# Antibody Fv designs against a bacterial DUF2188 domain-containing protein

Target sequence: MAKKTSSSKGNTRHVVPHSDGWANKKGGAERASSVYSTKREAEAAAREQSKREGSELVVHGQNGQIQRKDSHGNDPRNIKG

Starting Fv, numbered sequentially within VH and VL: VH: QVQLVQSGAEVKKPGSSVKVSCKASGGSISDQAVSWVRQAPGQGLEWMGWIIPIFGVTNYAQKFQGRVIITADESSNTAYMELNSLKSEDTAVYYCAKPAPPKSRGYRLEEIGGFAIWGQGTMVTVSS VL: DIVLTQTPLSLPVSLGDQASISCRSSQSLVDDYGDTLLHWYLQKPGQSPKLLIYKASNRFSGVPDRFSGSGSGTDFTLKISRVEAEDLGVYFCSQDIGGPPFTFGAGTKLELK

Structure prediction before any mutation:
């Protein structure tokens, strides 16, 4: 499978600051999938959902910066051996 | 090598508004926050707010809530900061700033931290 | 708001001196991942700030190794082992853990005696 150049609107799942705490949000969506009072809860939910979707998990900090990106299922380097 | 280029200096009267632009080149603004930071003459740095352009999500310092509007236009790769109801105390250089792209760590990318990329600044003078 | 207190506010030096600048935070700057979200910038006259040190102790790309950052929790230090003319200007610490607002120290002006 040829690797596609990803975009910010591609198959991504984000943890972003929200007025009520932290949002689990699909890339490009206007609405959050879920909102939690703590970042850890939002990240856990987003991580589980990104694994099911095969999406790239993008975790933001309080300053909106990207703290981490994790690939799930779409990264051929993730093959054991 | 992302660069941020801001619109030119402005002279404004009290009670008016200003809208400063911040255009990125060499990379997209879309998925990392663009922050606005100001500096009054001879003074320190004051963070005003940010936007994450792909979502249009904003976060403002309470001091500016209700007076500042931060927007982004992904198609022109440009962020904007509008400050309304200007007062003489708003005389400052206004900077846009953003983090460096995250660095590789195996199969992940991780934060560098801080504001690595700054616009050149826009002087806004508010005088009666 | 998290207050960052820098000392000294003015630091006169001769070229070749070692310089040390302190930043103290009103609250811990350690996040849930164990990272310390304290950063240092240099602003030269007429220029935008430039990132020097991120996450307390990591030099940003292109920053000379005469700059080092240290500290934990609430007390942080920036050191310059041999001050050069290009190092003159105002140094700011900043935090981006507690927000909004994210805050900066008042600055330390490094200047020639």
């Amino acid at each position: 499978m040829a690797k596609k150049t990803s975009s910010s609107k591609g198959n991504t799942r984000h943890v972003v600051p929200h007025s009520d705490g932290w949002a689990n949000k699909k890339g490009g969506a206007e609405r959050a999938s879920s909102v939690y009072s703590t970042k850890r809860e939002a990240e856990a939910a987003a991580r589980e959902q990104s694994k099911r979707e095969g999406s790239e998990l993008v975790v933001h900090g309080q300053n909106g910066q990207i703290q981490r990106k994790d690939s799930h299922g779409n990264d051929p380097r993730n093959i054991k051996g | 090598q992302v660069q941020l280029v801001q619109s030119g200096a402005e002279v404004k009267k009290p009670g008016s508004s200003v809208k400063v632009s911040c255009k990125a080149s060499g990379g997209s603004i879309s998925d990392q926050a663009v922050s606005w930071v100001r500096q009054a003459p001879g003074q320190g740095l004051e963070w005003m707010g940010w936007i994450i352009p792909i979502f249009g999500v904003t976060n403002y310092a309470q001091k500016f809530q209700g007076r500042v509007i931060i927007t982004a236009d992904e198609s022109s790769n440009t962020a904007y900061m509008e400050l309304n109801s200007l007062k003489s105390e708003d005389t400052a250089v206004y900077y846009c700033a953003k983090p460096a792209p995250p660095k590789s760590r195996g199969y992940r990318l991780e934060e560098i931290g801080g504001f690595a990329i700054w616009g050149q600044g826009t002087m806004v003078t508010v005088s009666s | 708001d998290i207050v960052l207190t820098q000392t000294p506010l003015s630091l006169p030096v001769s070229l070749g001196d070692q310089a040390s600048i302190s930043c103290r935070s009103s609250q811990s700057l350690v996040d849930d991942y164990g990272d310390t979200l304290l950063h240092w910038y240099l602003q030269k006259p007429g220029q935008s700030p430039k990132l020097l040190i991120y996450k307390a102790s990591n030099r940003f790309s292109g920053v000379p190794d005469r700059f080092s950052g240290s500290g934990s929790g609430t007390d942080f230090t920036l050191k310059i082992s041999r001050v050069e003319a290009e190092d003159l200007g105002v140094y700011f610490c900043s935090q981006d853990i507690g927000g909004p607002p994210f805050t900066f120290g008042a600055g330390t002006k490094l200047e020639l005696k």

All structures and binding outcomes here were computed rather than measured.

## VH Phe55 to Leu

Predicted affinity for this mutant rose above that of the starting design. In CDR-H2, VH Phe55 had lain against target His14, Val16, Lys25 and Gly27. Leucine kept the His14 and Val16 contacts, and its backbone hydrogen-bonded to Lys25. The smaller side chain may have let the loop settle closer to these strands. The mutant became the template for further replacements.

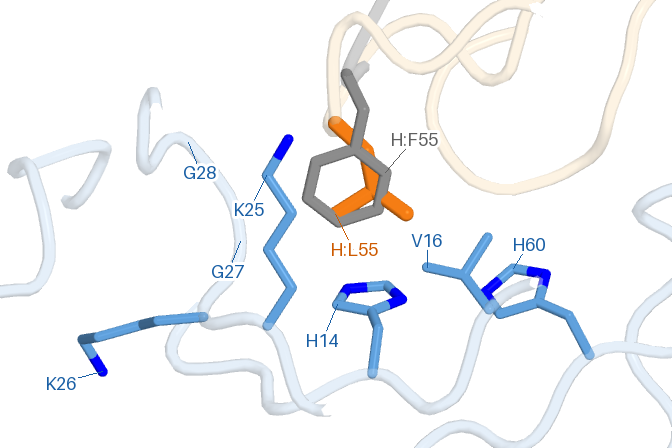
VH Phe55 to Leu near target His14, Val16 and Lys25, with the old side chain gray, the new one orange and target residues blue. In every panel, a dashed line is a polar contact in that particular model; the description keeps to bonds found in a majority of the models.

## VH Asp31 to Gly, Glu111 to Tyr; VL Asp31 to Asn, Ile97 to Val

This mutant was predicted to outbind the template by a wide margin. In CDR-H3, VH Tyr111 traded glutamate's hydrogen bond to target Gln65 for packing against Ile66 and Gln67. VH Gly31 gave up a salt bridge to target Lys69, and both VL positions stayed peripheral. The pose shifted, and VL Asp32 gained a salt bridge to target Lys39 and a hydrogen bond to Gln67. No single replacement could be credited, and all four were carried forward.

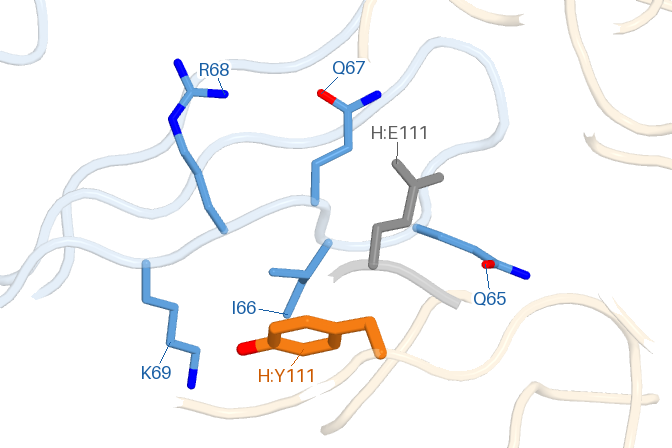
VH Glu111 to Tyr beside target Gln65, Ile66 and Gln67.

## VH Tyr111 to Glu, Gly113 to Ser; VL Asn31 to Asp, Tyr33 to Asp

These replacements yielded a binder expected to grip about as firmly as the template. VH Glu111 regained the hydrogen bond to target Gln65 but left Ile66, while VH Ser113 and VL Asp31 made only glancing contact. VL Asp33 formed salt bridges with target Lys39 and Arg68, but VL Asp32 lost its bonds to Lys39 and Gln67. Gains and losses apparently cancelled, and the template stayed.

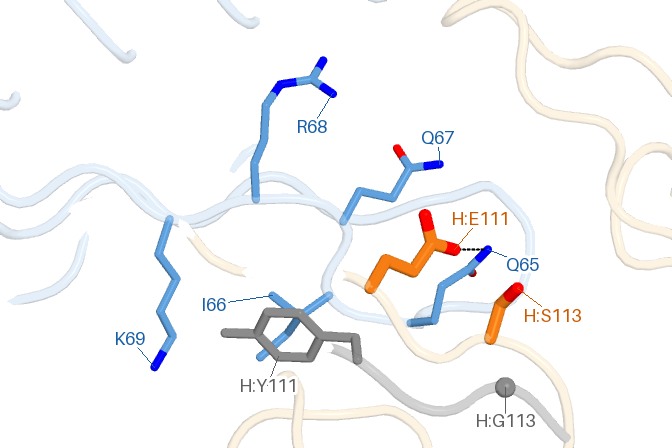
VH Tyr111 to Glu and Gly113 to Ser along target Gln65 to Lys69.

## VH Gly31 to Tyr, Tyr111 to Glu, Gly113 to Ser, Gly114 to Ala

With these in the sequence, computed affinity was much lower. VH Tyr31 reached target Thr12, VH Glu111 hydrogen-bonded to Gln65 and Gln67, and VH Ser113 bonded through its backbone to Asn63; VH Ala114 made no lasting contact. However, the pose moved, breaking the VL Asp32 salt bridge and the hydrogen bonds from VH Gln32 and Trp50 to the target backbone at Ile66 and Asn63. Replacing three glycines may have constrained the loops.

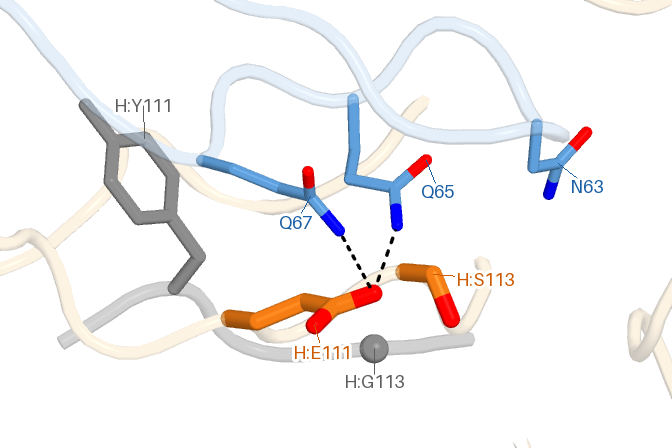
VH Tyr111 to Glu and Gly113 to Ser near target Asn63, Gln65 and Gln67, with the template laid onto the new pose.

## VH Val57 to Trp; VL Tyr33 to Ala, Asp96 to His

Predicted affinity fell sharply. VH Trp57 covered target Val16, His18 and Lys25, which was far more surface than valine had reached. But VL Ala33 lost tyrosine's contacts with target Gln67 and Arg68, and VL His96 kept only part of aspartate's hydrogen bonding to Asn63. The pose shifted, and the VL losses plausibly outweighed the added aromatic surface.

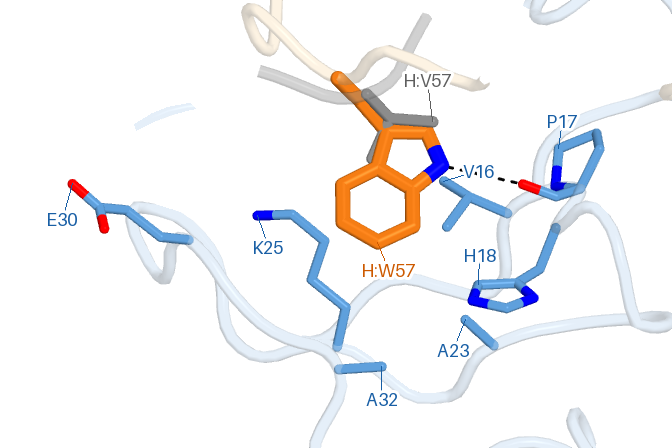
VH Val57 to Trp beside target Val16, His18 and Lys25.

## VH Leu55 to Phe, Tyr111 to Glu; VL Gly98 to Ser, Pro100 to Asp

This binder was predicted to underperform the template badly and could not be placed reliably on the target. It undid two earlier replacements that faced target His14, Val16, Ile66 and Gln67. It also removed a glycine and a proline that hardly met the target but may have shaped CDR-L3.

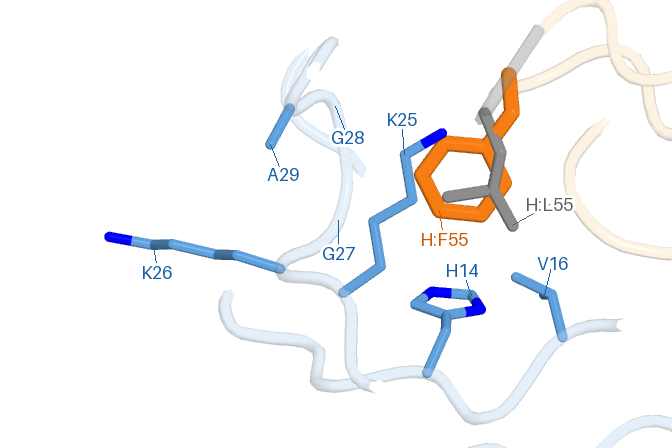
VH Leu55 to Phe near target His14, Val16 and Lys25.

## VL Asp32 to Tyr, Tyr33 to Asp, Phe102 to Ser

The resulting binder was expected to grip less firmly than the template. VL Tyr32 lay against target Lys39 and Arg40 and hydrogen-bonded to Glu43 and Arg68, but being neutral it could not keep the Lys39 salt bridge. VL Asp33 paired with target Arg68, and VL Ser102 drew back from Asn63. Across the interface, VH Ile54 and Leu55 lost their backbone bonds to target Gly28 and Lys25, which may have contributed.

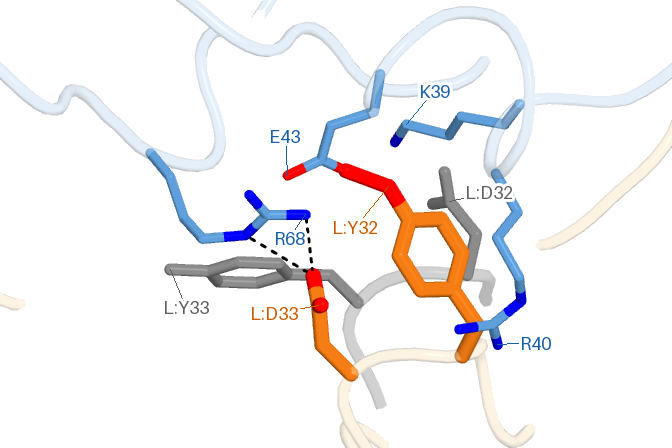
VL Asp32 to Tyr and Tyr33 to Asp near target Lys39, Glu43 and Arg68, with the template laid onto the new pose.

## VH Ser28 to Thr; VL Tyr33 to Asn

Once these were in, modelled affinity was higher. VH position 28 stayed off the target. In CDR-L1, VL Asn33 kept the contact with target Gln67 but not the ring's contact with Arg68. A compact amide may suit this polar surface, though the contacts did not explain the gain. Both replacements entered the template.

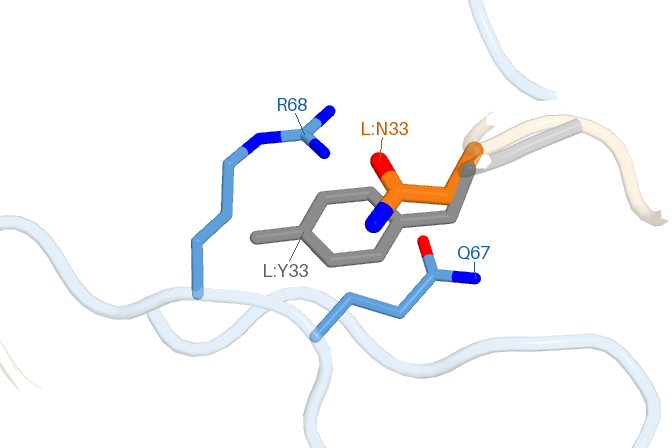
VL Tyr33 to Asn beside target Gln67 and Arg68.

## VL Asp96 to Thr, Gly98 to Gln

Predicted affinity dropped steeply, and no dependable binding mode emerged. VL Asp96 had held target Asn63 through both backbone and side chain, an arrangement that the branched, uncharged threonine might not reproduce. VL Gln98 also added bulk where glycine had skirted target Gln62 and Asn63.

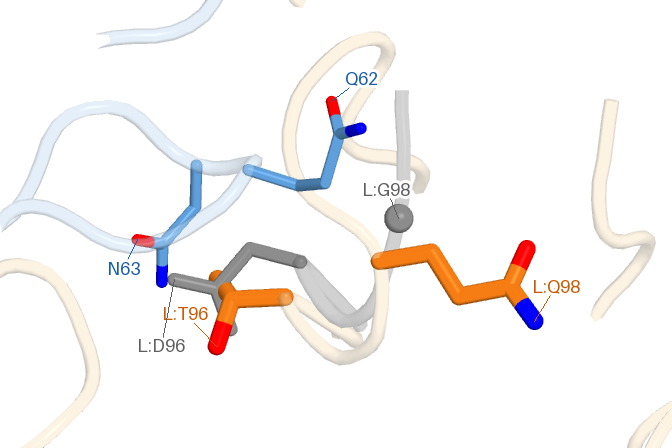
VL Asp96 to Thr and Gly98 to Gln near target Gln62 and Asn63, laid onto the template's pose.

## VH Gln32 to Phe, Leu55 to Asn; VL Asn33 to Leu

This mutant was computed to fall far short of the template, and its placement was uncertain. VH Phe32 lacked the amide that had bonded to the backbone of target Ile66. VH Asn55 brought a polar group to target Val16, and VL Leu33 a nonpolar one to Gln67. Any of these mismatches could have mattered.

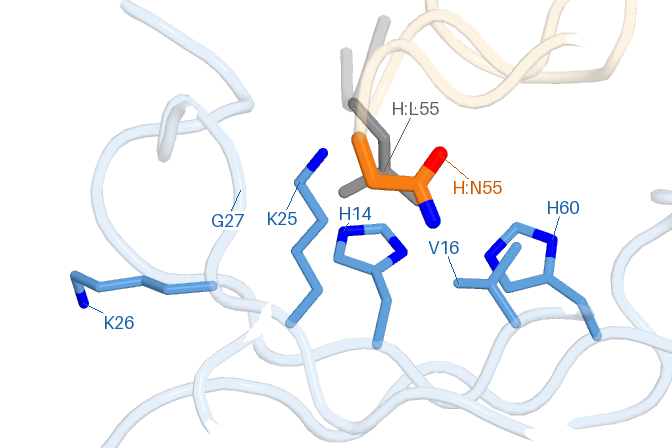
VH Leu55 to Asn near target His14, Val16 and Lys25, laid onto the template's pose.

## VH Gly31 to Ser, Trp50 to Pro, Phe115 to Tyr; VL Leu37 to Val

The combination gave a weaker predicted grip. VH Trp50 had spanned target Pro17, Asn63 and Gly64 and hydrogen-bonded to the Asn63 backbone. Proline, small and without a hydrogen-bond donor, only touched Asn63, and the backbone of VL Asp96 also let go of that residue. The other replaced positions were marginal, making the tryptophan the likeliest loss.

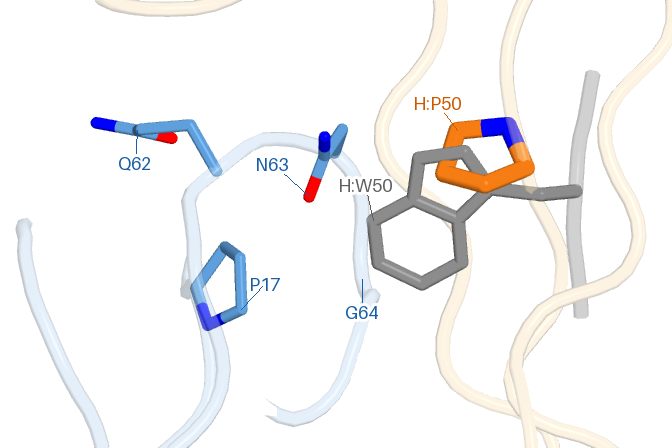
VH Trp50 to Pro beside target Pro17, Asn63 and Gly64.

## VH Ile54 to Gln, Leu55 to His; VL Gly98 to Tyr

With these replacements, expected affinity was far lower, and the model found no convincing complex. The CDR-H2 tip, which had bonded through its backbone to target Gly28 and Lys25, lost both aliphatic side chains. VL Tyr98 may also have crowded target Gln62 and Asn63.

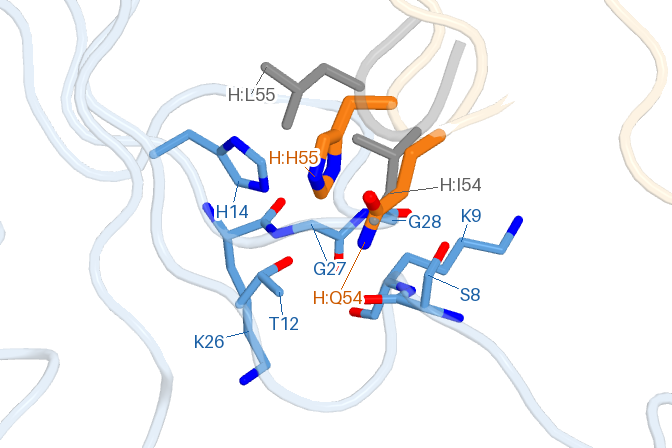
VH Ile54 to Gln and Leu55 to His near target His14, Gly27 and Gly28, laid onto the template's pose.

## VH Leu55 to His, Val57 to Tyr, Leu109 to Glu, Phe115 to Leu

Predicted affinity declined. VH His55 kept leucine's neighbours and hydrogen-bonded to target His14 and Lys25, while VH Tyr57 extended from Val16 to His18 and Lys25. VH Glu109 and Leu115 only grazed the target. The backbone bond between VH Ile54 and target Gly28 disappeared, suggesting that the rings had displaced the loop tip.

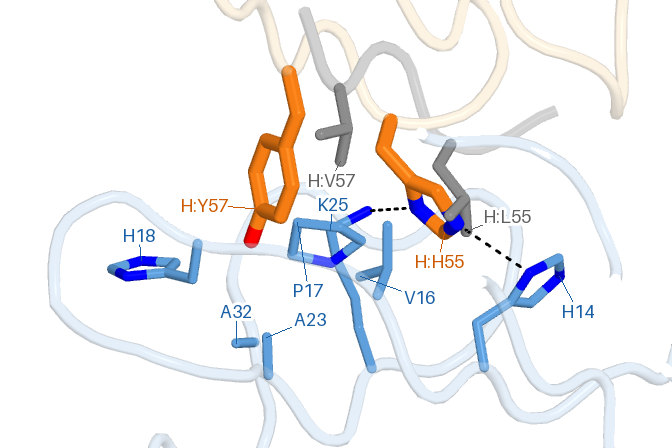
VH Leu55 to His and Val57 to Tyr near target His14, Val16, His18 and Lys25.

## VL Pro100 to Asn

This binder roughly matched the template in the prediction and was not adopted. Neither residue engaged the target. VL Asp96 lost its backbone bond to target Asn63, at no evident cost.

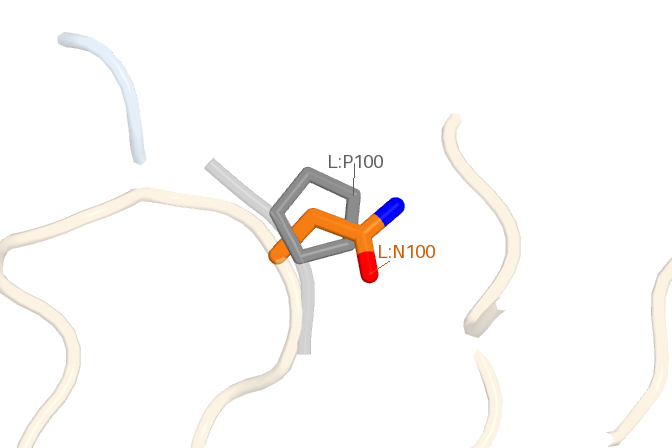
VL Pro100 to Asn, with no target residue close enough to draw.

## VH Gly31 to Ser, Leu55 to Ser, Tyr107 to Leu

These produced a much weaker predicted grip and no trustworthy orientation. VH Gly31 and Tyr107 had made little or no contact, so suspicion fell on VH Ser55, probably too small and polar to cover target His14, Val16 and Lys25.

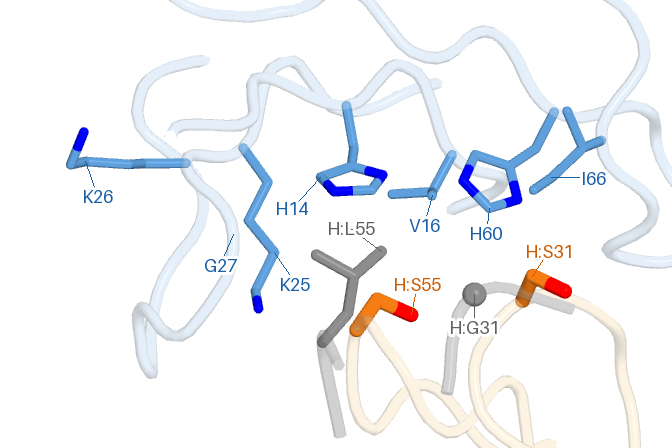
VH Leu55 to Ser and Gly31 to Ser near target His14, Val16, Lys25 and Ile66.

## VL Phe102 to Leu

With leucine in place, computed affinity was essentially unchanged, and the template was retained. The ring's contact with target Asn63 vanished, implying that it had contributed little.

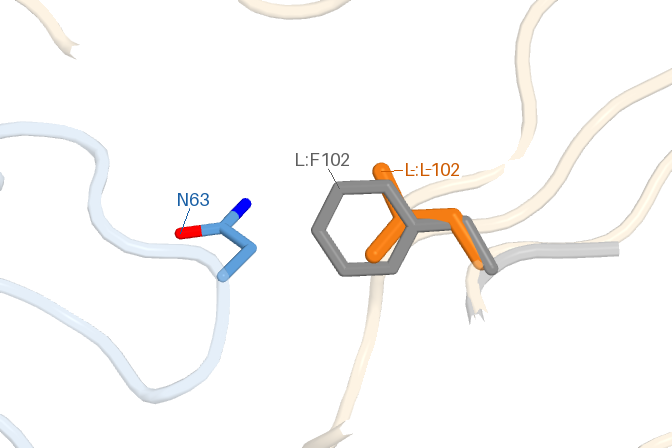
VL Phe102 to Leu beside target Asn63.

## VH Gly31 to Asn, Val57 to Asn; VL Leu37 to Arg

Predicted affinity fell a long way. VH Asn31 met target Ile66, VH Asn57 traded contact with Val16 for a hydrogen bond to Lys25, and VL Arg37 bonded to Gln65. Meanwhile, the VL Asp96 side chain lost target Asn63, and VH Gln32 lost its bond to the Ile66 backbone. The long, charged arginine may have disturbed the fit around Asn63.

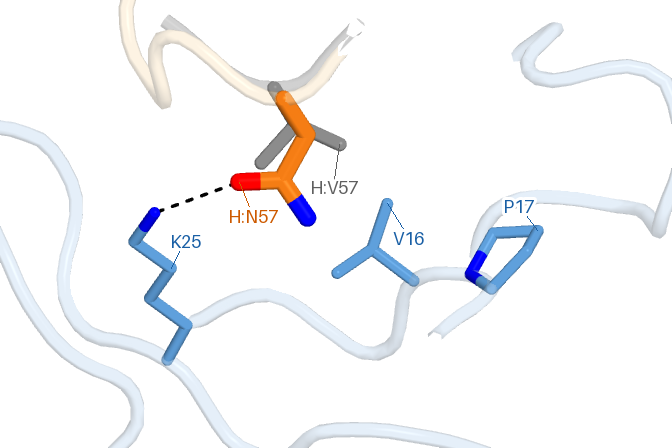
VH Val57 to Asn near target Val16, Pro17 and Lys25.

## VH Ile29 to Leu, Gly31 to Asp; VL Phe102 to Ser

This mutant was predicted to outbind the template. In CDR-H1, VH Asp31 restored the original salt bridge to target Lys69 and lay against Ile66, which VH Gln32 released. VH Leu29 stayed off the target, and VL Ser102 gave up the Asn63 contact. The charge pair was a plausible, though not isolated, source of the gain. All three replacements were kept.

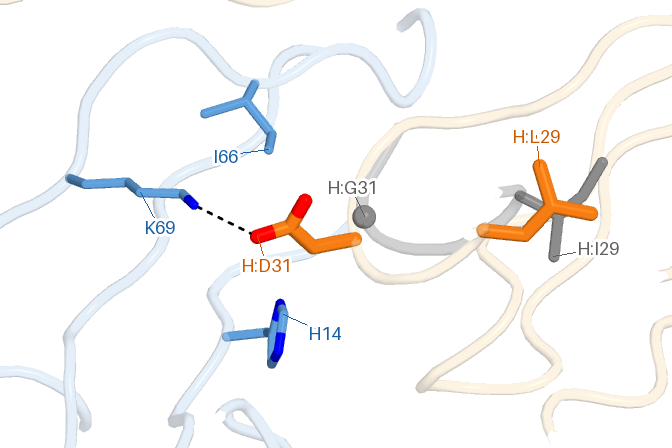
VH Gly31 to Asp and Ile29 to Leu near target His14, Ile66 and Lys69.

## The resulting design

That mutant was the best overall, with a confidently modelled interface and far stronger predicted binding than the starting Fv.

Its sequence: VH: QVQLVQSGAEVKKPGSSVKVSCKASGGTLSDQAVSWVRQAPGQGLEWMGWIIPILGVTNYAQKFQGRVIITADESSNTAYMELNSLKSEDTAVYYCAKPAPPKSRGYRLEYIGGFAIWGQGTMVTVSS VL: DIVLTQTPLSLPVSLGDQASISCRSSQSLVNDNGDTLLHWYLQKPGQSPKLLIYKASNRFSGVPDRFSGSGSGTDFTLKISRVEAEDLGVYFCSQDVGGPPSTFGAGTKLELK

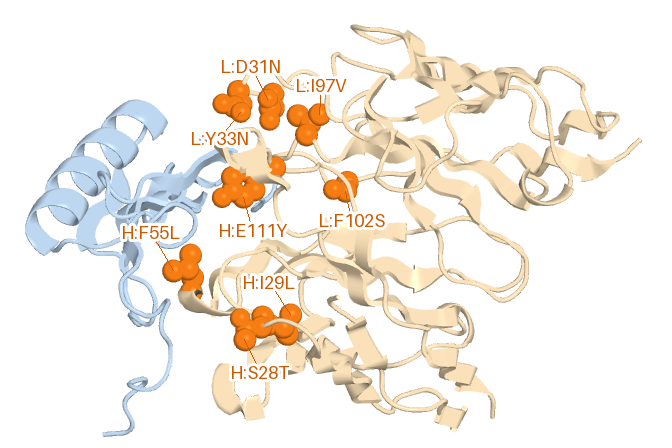
The whole complex, with the target pale blue, the binder pale orange and side chains changed from the start as orange spheres.

## What the predictions favored

At target His14, Val16 and Lys25, the predictions favored a medium aliphatic side chain, VH Leu55, the only gain traced to a single replacement. Beside it, VH Ile54 bonded backbone to backbone with target Gly28. The target's loop around Asn63 was held by the ring of VH Trp50, the carboxylate of VL Asp96 and the nonpolar VH Ile52 and Pro99. VH Tyr111 covered target Ile66 and Gln67, although one glutamate mutant did about as well.

The basic rim suited acidic partners: VH Asp31 for target Lys69 and VL Asp32 for Lys39. Between them, the small amide of VL Asn33 ended up hydrogen-bonded to target Arg68. VL positions 100 and 102 tolerated change.

Polar residues at VH 55, larger or polar ones at VH 57, any side chain at VL 98, and loss of VH Trp50 or VL Asp96 looked best avoided, though each was tested only alongside other replacements. New contacts often failed to raise predicted affinity when existing bonds to target Gly28 or Asn63 were lost.